# Shaping a nanobody against a HicB family antitoxin

The target is a type II toxin-antitoxin system HicB family antitoxin from an Anaerolineae bacterium, possibly a single domain of it. The site is a helical surface where the acidic E45, E49, E56 and D60 mix with R46, H61 and the nonpolar A50, L53, W54 and A57.

Target sequence: MSNAQEFVEGRRISLYKDENGYWIAEVPSLSGCATDGKTREETLERVKEAIELWIEAAHDHNEPIPKTF

The binder is a nanobody of 121 residues, numbered sequentially rather than by an antibody scheme.

Starting sequence: QVQLVESGGGLVQAGGSLRLSCTASGYDDSISRMAWYRQAPGKERELVAAIGRFGATRYADSVKGRFTISRDNTKNTVSLQMDSLKPEDTAVYYCNARRSDSEEGTSEDFWGQGTQVTVSS

Here is the predicted structure of the unmutated complex.
């Protein structure tokens, strides 16, 4: 059962805490876009960066940006 | 004012490893992310890896699982660990910094001189 669902940059984020106490954020609409962090707030900031970097790379390769869900 | 100095390039056999390093001077909060690009003769420059100010990373599909970008914020140094190297990885590798802002300097890129990486079969 997911404890939290959040949107960052208009995209759904799967955010949860692992057994070691680290927060994990995954972006289902962007393949391979995930990060972790020590606090919830740090992890949300990192996932915003991860999304931005993912999109930058897609534009560099002239690849379409997946629609949000 | 941002200046980037690369090091660590060289000749290595396929399957080998190299670690590239890039030290930034004149770096400030306006720099939104650091990256490594590469360009082989006759090919367009391509992104290899990028790392954000807060540590988020992005890799080209061709290098995922083999290359790792990292950042030492205390020394303004970004590194690229390159493992399981292939002849296809042969290129000049460039360190890049991107300024996040402004209308006067919007999307400003700073580049190092490049370091040659040659992977022999």
């Amino acid at each position: 059962m997911s404890n939290a669902q959040e949107f960052v940059e208009g995209r759904r984020i799967s955010l949860y805490k692992d057994e070691n106490g680290y927060w994990i954020a995954e972006v289902p609409s962007l393949s391979g876009c995930a990060t972790d962090g020590k606090t919830r707030e740090e992890t949300l900031e990192r996932v915003k960066e991860a999304i931005e970097l993912w999109i930058e790379a897609a534009h560099d390769h002239n690849e379409p940006i997946p629609k949000t869900f | 004012q941002v200046q980037l100095v690369e090091s660590g390039g060289g000749l290595v056999q396929a399957g080998g490893s190299l670690r590239l390093s890039c030290t930034a001077s004149g770096y400030d909060d306006s720099i939104s992310r650091m990256a490594w690009y590469r360009q082989a003769p006759g090919k367009e420059r391509e992104l290899v890896a990028a790392i954000g100010r807060f540590g988020a990373t992005r890799y080209a599909d061709s290098v995922k699982g083999r290359f790792t970008i990292s950042r030492d914020n205390t020394k303004n140094t970004v590194s690229l660990q390159m493992d399981s190297l292939k002849p296809e990885d042969t290129a000049v590798y460039y360190c890049n910094a991107r300024r996040s802002d402004s209308e006067e300097g919007t999307s400003e890129d700073f580049w190092g001189q490049g370091t040659q990486v040659t992977v022999s079969s």

All structures and binding effects here are predicted by computer, not measured. Each trial is compared with the working design, the best so far. Initially that is the starting sequence, which has no reliable docked position.

## Trial 1: G to S at position 52, R to W at position 53

The modelled interface deteriorates with these CDR2 changes. The binder gains a hydroxyl and trades a positive charge for an aromatic ring, but neither version docks reliably, so contacts offer no explanation.

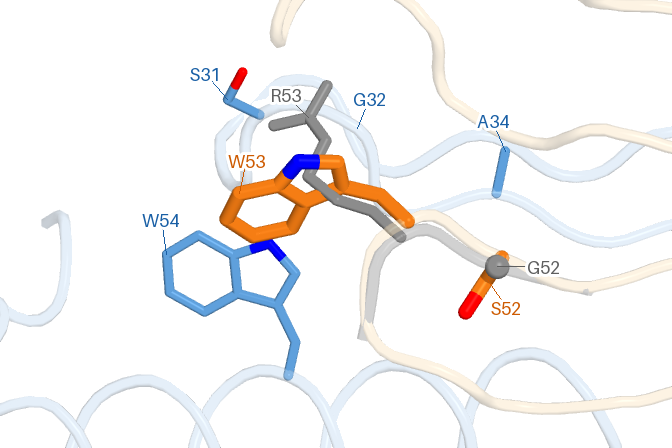
Binder S52 and W53 near target A34 and W54, with the old binder overlaid on the new pose (old side chains gray, new orange, target blue). Dashes in these pictures mark polar contacts in a single prediction; the text goes by what most predictions agree on, which may be fewer bonds.

## Trial 2: R to F at position 33, A to G at position 56

This pair weakens the modelled interaction. The binder loses a charge in CDR1 and a methyl group in CDR2, and its placement stays uncertain.

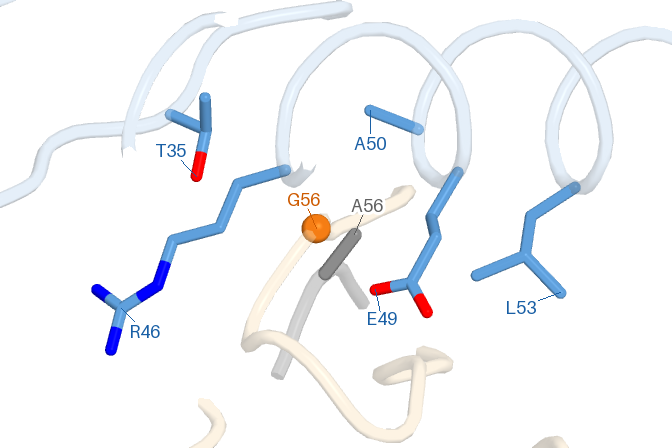
The binder's A to G change at position 56, with target R46, E49 and A50.

## Trial 3: F to V at position 54, R to P at position 58

The modelled interface is essentially unchanged. A smaller hydrophobic residue and a backbone-restricting proline in CDR2 leave the binder without a dependable pose, and neither is kept.

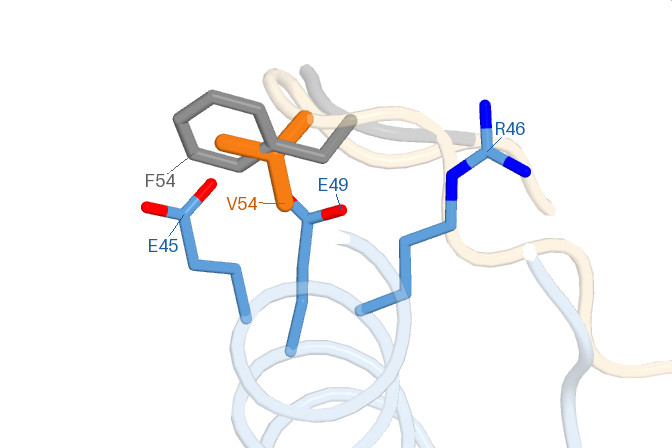
The binder's F to V change at position 54, with target E45, R46 and E49.

## Trial 4: R to F at position 33, G to A at position 52

Here the modelled interaction gets weaker. Both binder positions become more hydrophobic, but there are still no trustworthy contacts to interpret.

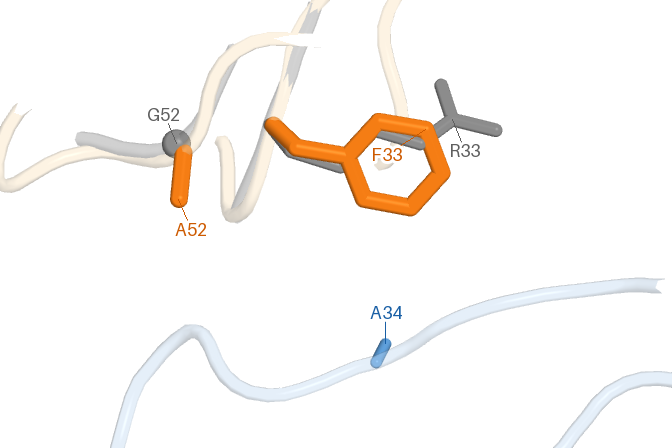
Binder F33 and A52 with target A34, the old binder overlaid on the new pose.

## Trial 5: G to W at position 52, R to S at position 53

The modelled interface deteriorates. Shifting bulk from binder position 53 to 52 yields no reliable pose, and the starting sequence remains the working design.

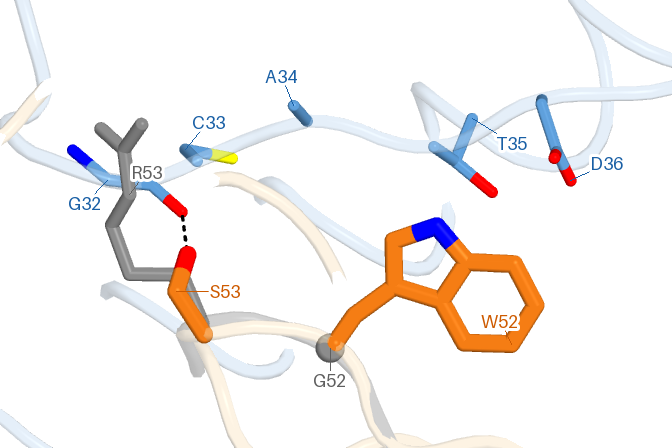
Binder W52 and S53 near target G32 to D36, the old binder overlaid on the new pose.

## Trial 6: G to L at position 55, R to W at position 58

The modelled interface improves greatly, and both CDR2 changes are carried forward. The previously unplaced binder now docks: its L55 backbone hydrogen-bonds to target E49, and its W58 rests against target W54, A57 and H61. A broad indole ring plausibly suits that partly aromatic patch better than a charged arginine, although this trial cannot separate the changes.

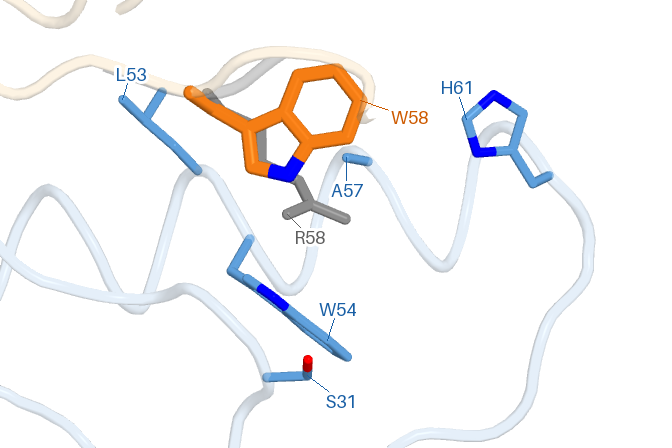
The binder's R to W change at position 58, with target W54, A57 and H61.

## Trial 7: G to N at position 52, R to V at position 53

The modelled interaction becomes much weaker. In the working design, binder G52 grazes target E49 and L53, while the binder's R53 backbone hydrogen-bonds to E49. The variant has no reliable pose, perhaps because the pair distorts this stretch of CDR2.

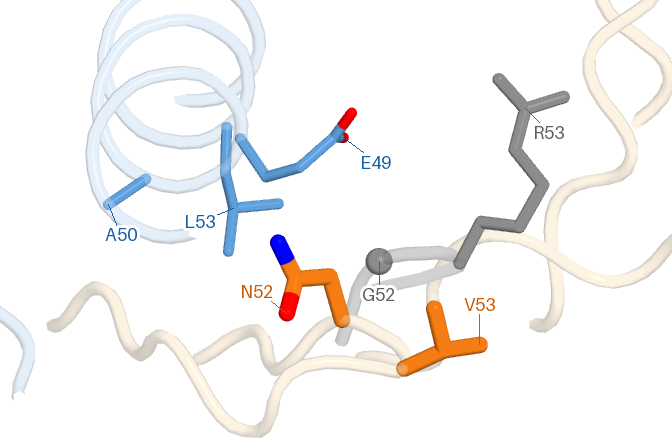
Binder changes to N52 and V53, with target E49, A50 and L53.

## Trial 8: R to H at position 33

This CDR1 change weakens the modelled interaction. Binder R33 lies against target L53 and forms a salt bridge with E56. Histidine contacts both and hydrogen-bonds to E56, but the salt bridge is gone. A shorter, mostly neutral side chain appears to be a poorer partner for the carboxylate.

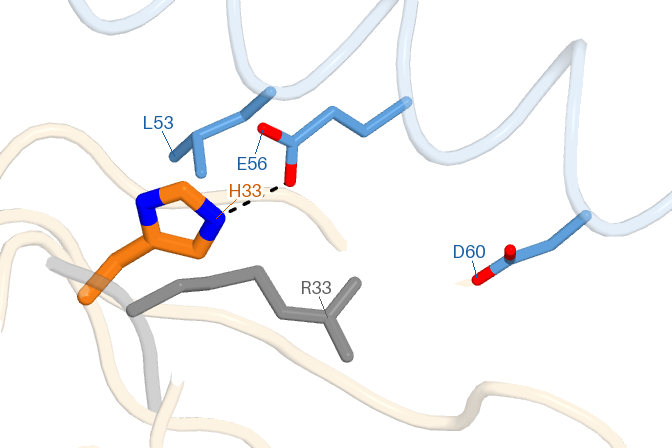
The binder's R to H change at position 33, with target L53, E56 and D60.

## Trial 9: L to V at position 55

The modelled interface deteriorates sharply, and docking becomes uncertain. Binder L55 reaches target E49 through its backbone. Valine branches right beside the backbone and may disfavor the loop shape that this hydrogen bond needs.

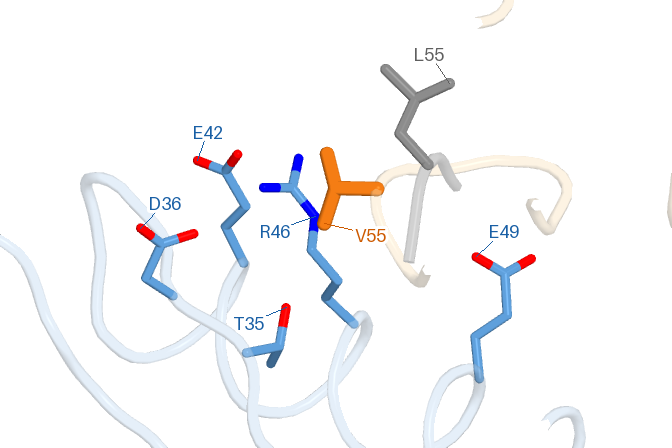
Binder V55 near target R46 and E49, overlaid on the earlier design's pose.

## Trial 10: A to W at position 50, L to S at position 55

Together these make the modelled interaction far weaker. Binder A50 only brushes target L53, and binder L55 bonds to target E49; afterwards no pose is dependable. Tryptophan may be too large here, but serine could also be responsible.

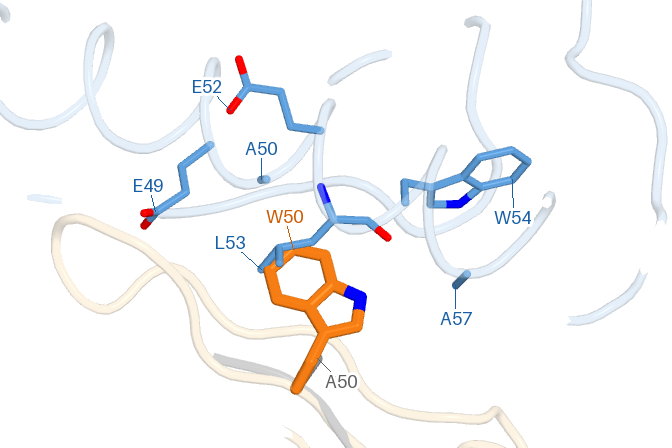
Binder W50 near target L53, W54 and A57, overlaid on the earlier design's pose.

## Trial 11: L to G at position 55, E to L at position 104

The modelled interaction holds about level, and neither change is kept. Binder G55 retains the backbone bond to target E49, although binder A56 loses contact with target R46. Position 104, in CDR3, makes no steady contact in either form. Since leucine at 55 seems dispensable, W58 probably supplies most of the gain in trial 6.

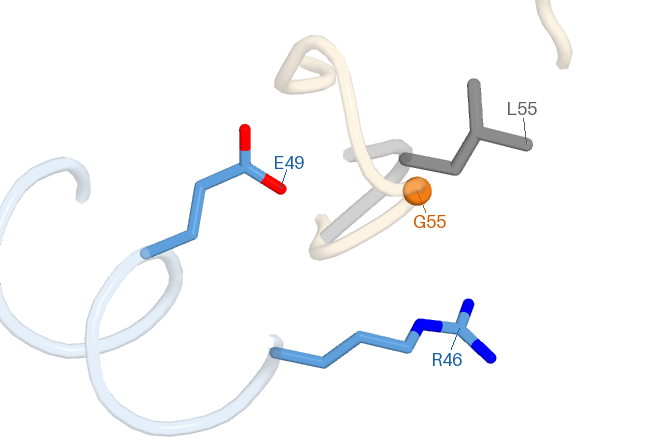
The binder's L to G change at position 55, with target R46 and E49.

## Trial 12: A to N at position 56, R to M at position 98

A large deterioration of the modelled interface follows. Binder A56 nestles against target R46, E49 and A50, with a backbone bond to E49, while R98 in CDR3 forms a salt bridge with target E56. The variant cannot be placed reliably; crowding by asparagine, the lost charge, or both could explain it.

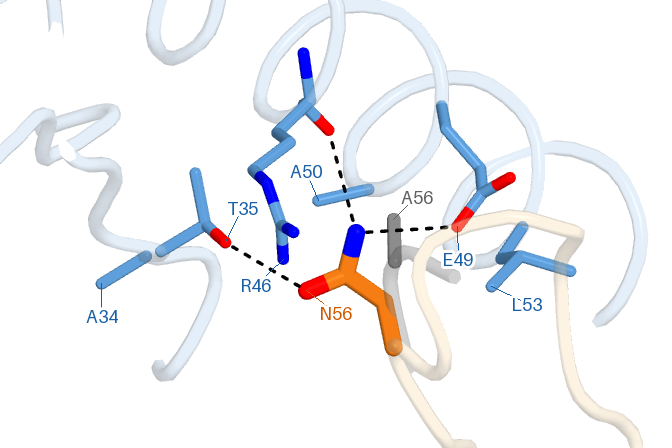
The binder's A to N change at position 56, with target R46, E49 and A50.

## Trial 13: A to L at position 50

The modelled interface improves, and this CDR2 change joins the working design. Where alanine only skims target L53, leucine packs against L53 and E56, and the binder's framework residue L47 gains contact with target D60. The longer hydrophobic side chain probably fills space that alanine leaves open.

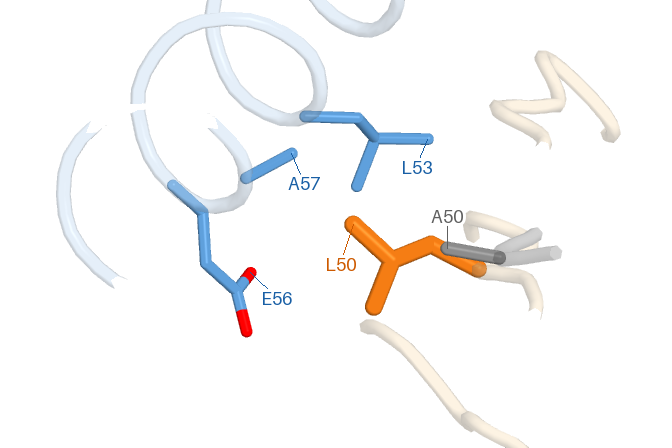
The binder's A to L change at position 50, with target L53, E56 and A57.

## Trial 14: L to P at position 50, F to S at position 54

The modelled interaction gets much weaker, and the pose shifts. Binder P50 keeps target L53 but loses E56. Binder S54 retains backbone bonds to target R46 and E49 and adds a hydrogen bond to E49, but lacks phenylalanine's packing against E45 and E49.

Elsewhere, binder L55 and A56 lose their backbone bonds to E49, and L47 leaves target D60, which gains a salt bridge from binder R98. The new polar contacts apparently fail to offset the losses.

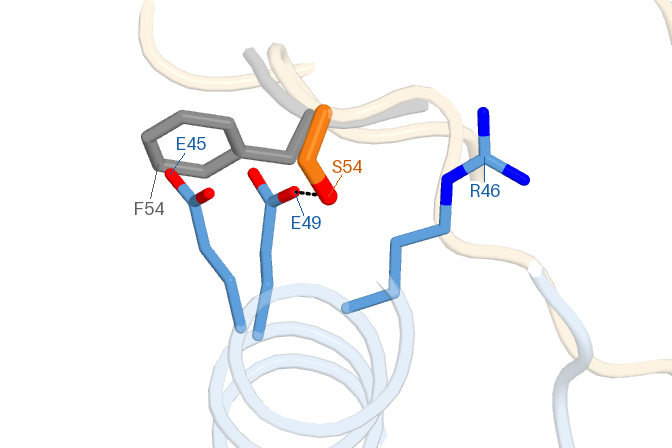
The binder's F to S change at position 54, with target E45, R46 and E49.

## Trial 15: G to R at position 52, T to L at position 57

The modelled interface deteriorates severely. Binder G52 and T57 both lie lightly against target L53, with G52 also near E49. Enlarging both leaves no reliable pose, possibly for lack of room.

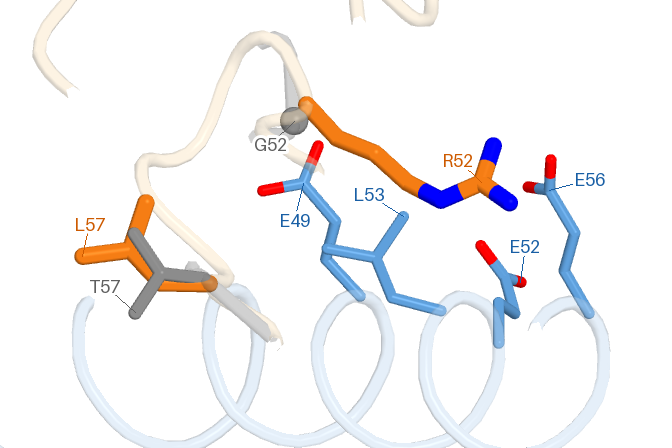
Binder R52 and L57 near target E49, L53 and E56, overlaid on the earlier design's pose.

## Trial 16: L to V at position 50, G to L at position 52

These changes greatly weaken the modelled interaction, and docking is no longer dependable. Valine may fall short of binder L50's contacts with target L53 and E56, or leucine may crowd the spot where binder G52 grazes target E49 and L53.

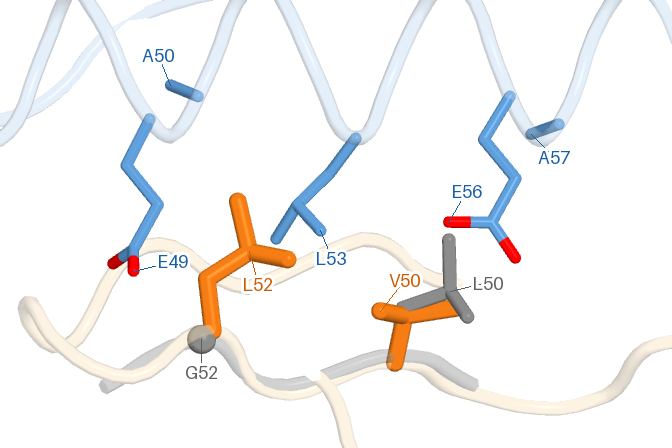
Binder V50 and L52 near target E49, L53 and E56, overlaid on the earlier design's pose.

## Trial 17: L to P at position 50, G to N at position 52

The modelled interface stays about the same, so the working design stands. In a shifted pose, binder P50 contacts target L53 and A57 instead of L53 and E56, while N52 brushes target E49, A50 and L53.

Binder Y37 gains packing and a hydrogen bond with target D60, and the binder's L47 backbone bonds to H61. In exchange, binder R53 loses its bond to E49, and F54 its packing on E45 and bond to R46. Both changes appear in much poorer variants, so their effects seem to depend on their neighbors.

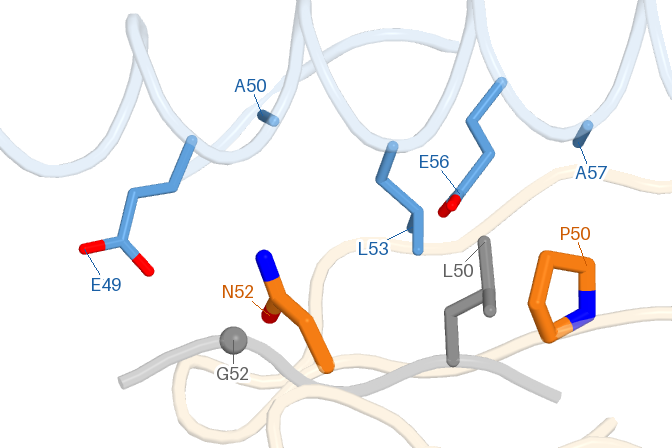
Binder changes to P50 and N52, with target E49, A50, L53 and A57.

## Trial 18: R to A at position 33

The modelled interaction becomes far weaker. Binder R33 packs against target L53 and E56 and pairs with the latter's charge, whereas alanine hardly reaches L53. Binder L50 also loses E56. Taken with histidine in trial 8, this suggests that both length and charge matter.

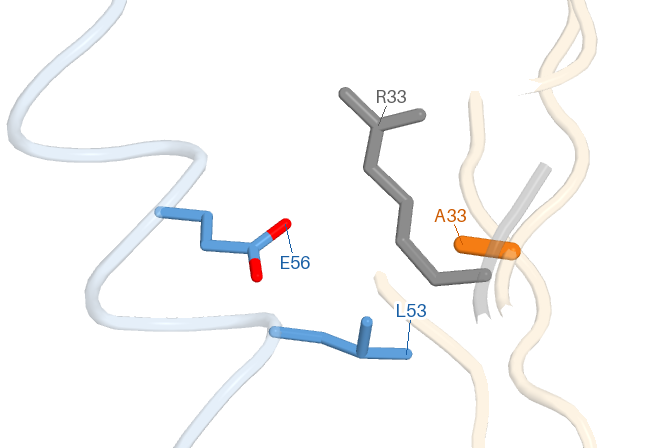
The binder's R to A change at position 33, with target L53 and E56.

## Trial 19: F to I at position 54, S to E at position 100

The modelled interface improves, and both changes are kept. Binder I54 preserves phenylalanine's backbone bonds and its packing against target E45 and E49, and adds packing against R46. Position 100, in CDR3, has no steady contact before or after. Isoleucine may fit better among these long side chains, but an indirect effect of glutamate cannot be excluded.

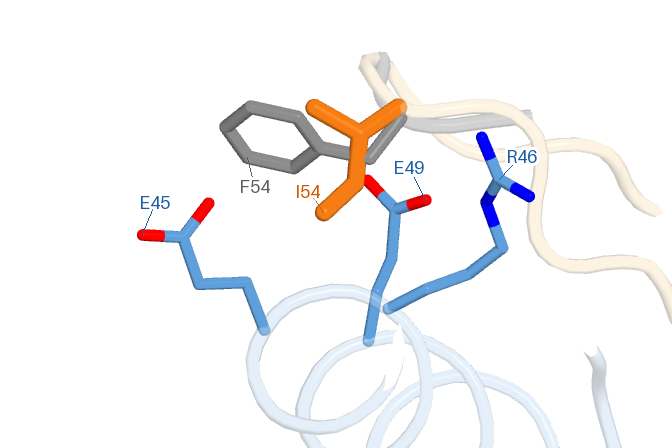
The binder's F to I change at position 54, with target E45, R46 and E49.

## The resulting design

The best design overall carries L50, I54, L55, W58 and E100. Its modelled interaction is far stronger than that of the starting sequence, though the interface is predicted with only moderate confidence.

Final sequence: QVQLVESGGGLVQAGGSLRLSCTASGYDDSISRMAWYRQAPGKERELVALIGRILATWYADSVKGRFTISRDNTKNTVSLQMDSLKPEDTAVYYCNARREDSEEGTSEDFWGQGTQVTVSS

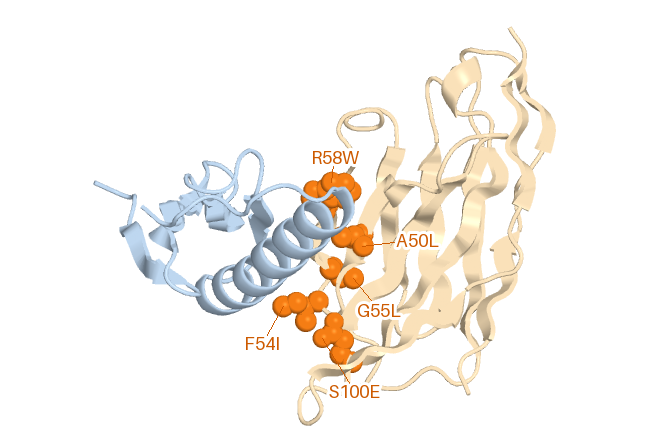
The final complex, with the target pale blue, the binder pale orange and side chains that differ from the start as orange spheres.

## What this target wants from a binder

The predictions favor a large aromatic residue at binder position 58, covering target W54, A57 and H61, and leucine at 50 against target L53 and E56. Framework L47 extends the contact to target A57 and D60. Target E56 draws salt bridges from binder R33 and R98, with the clearest evidence for keeping arginine at 33.

Target E49 anchors the binder's backbone from positions 53 to 56, so loop shape appears important. The predictions favor a hydrophobic residue such as isoleucine at 54, leucine or glycine at 55, and the existing small alanine at 56.

They argue against shortening R33 or placing valine at 55. Bulky residues at 52 also look risky, although they are only tested alongside other changes.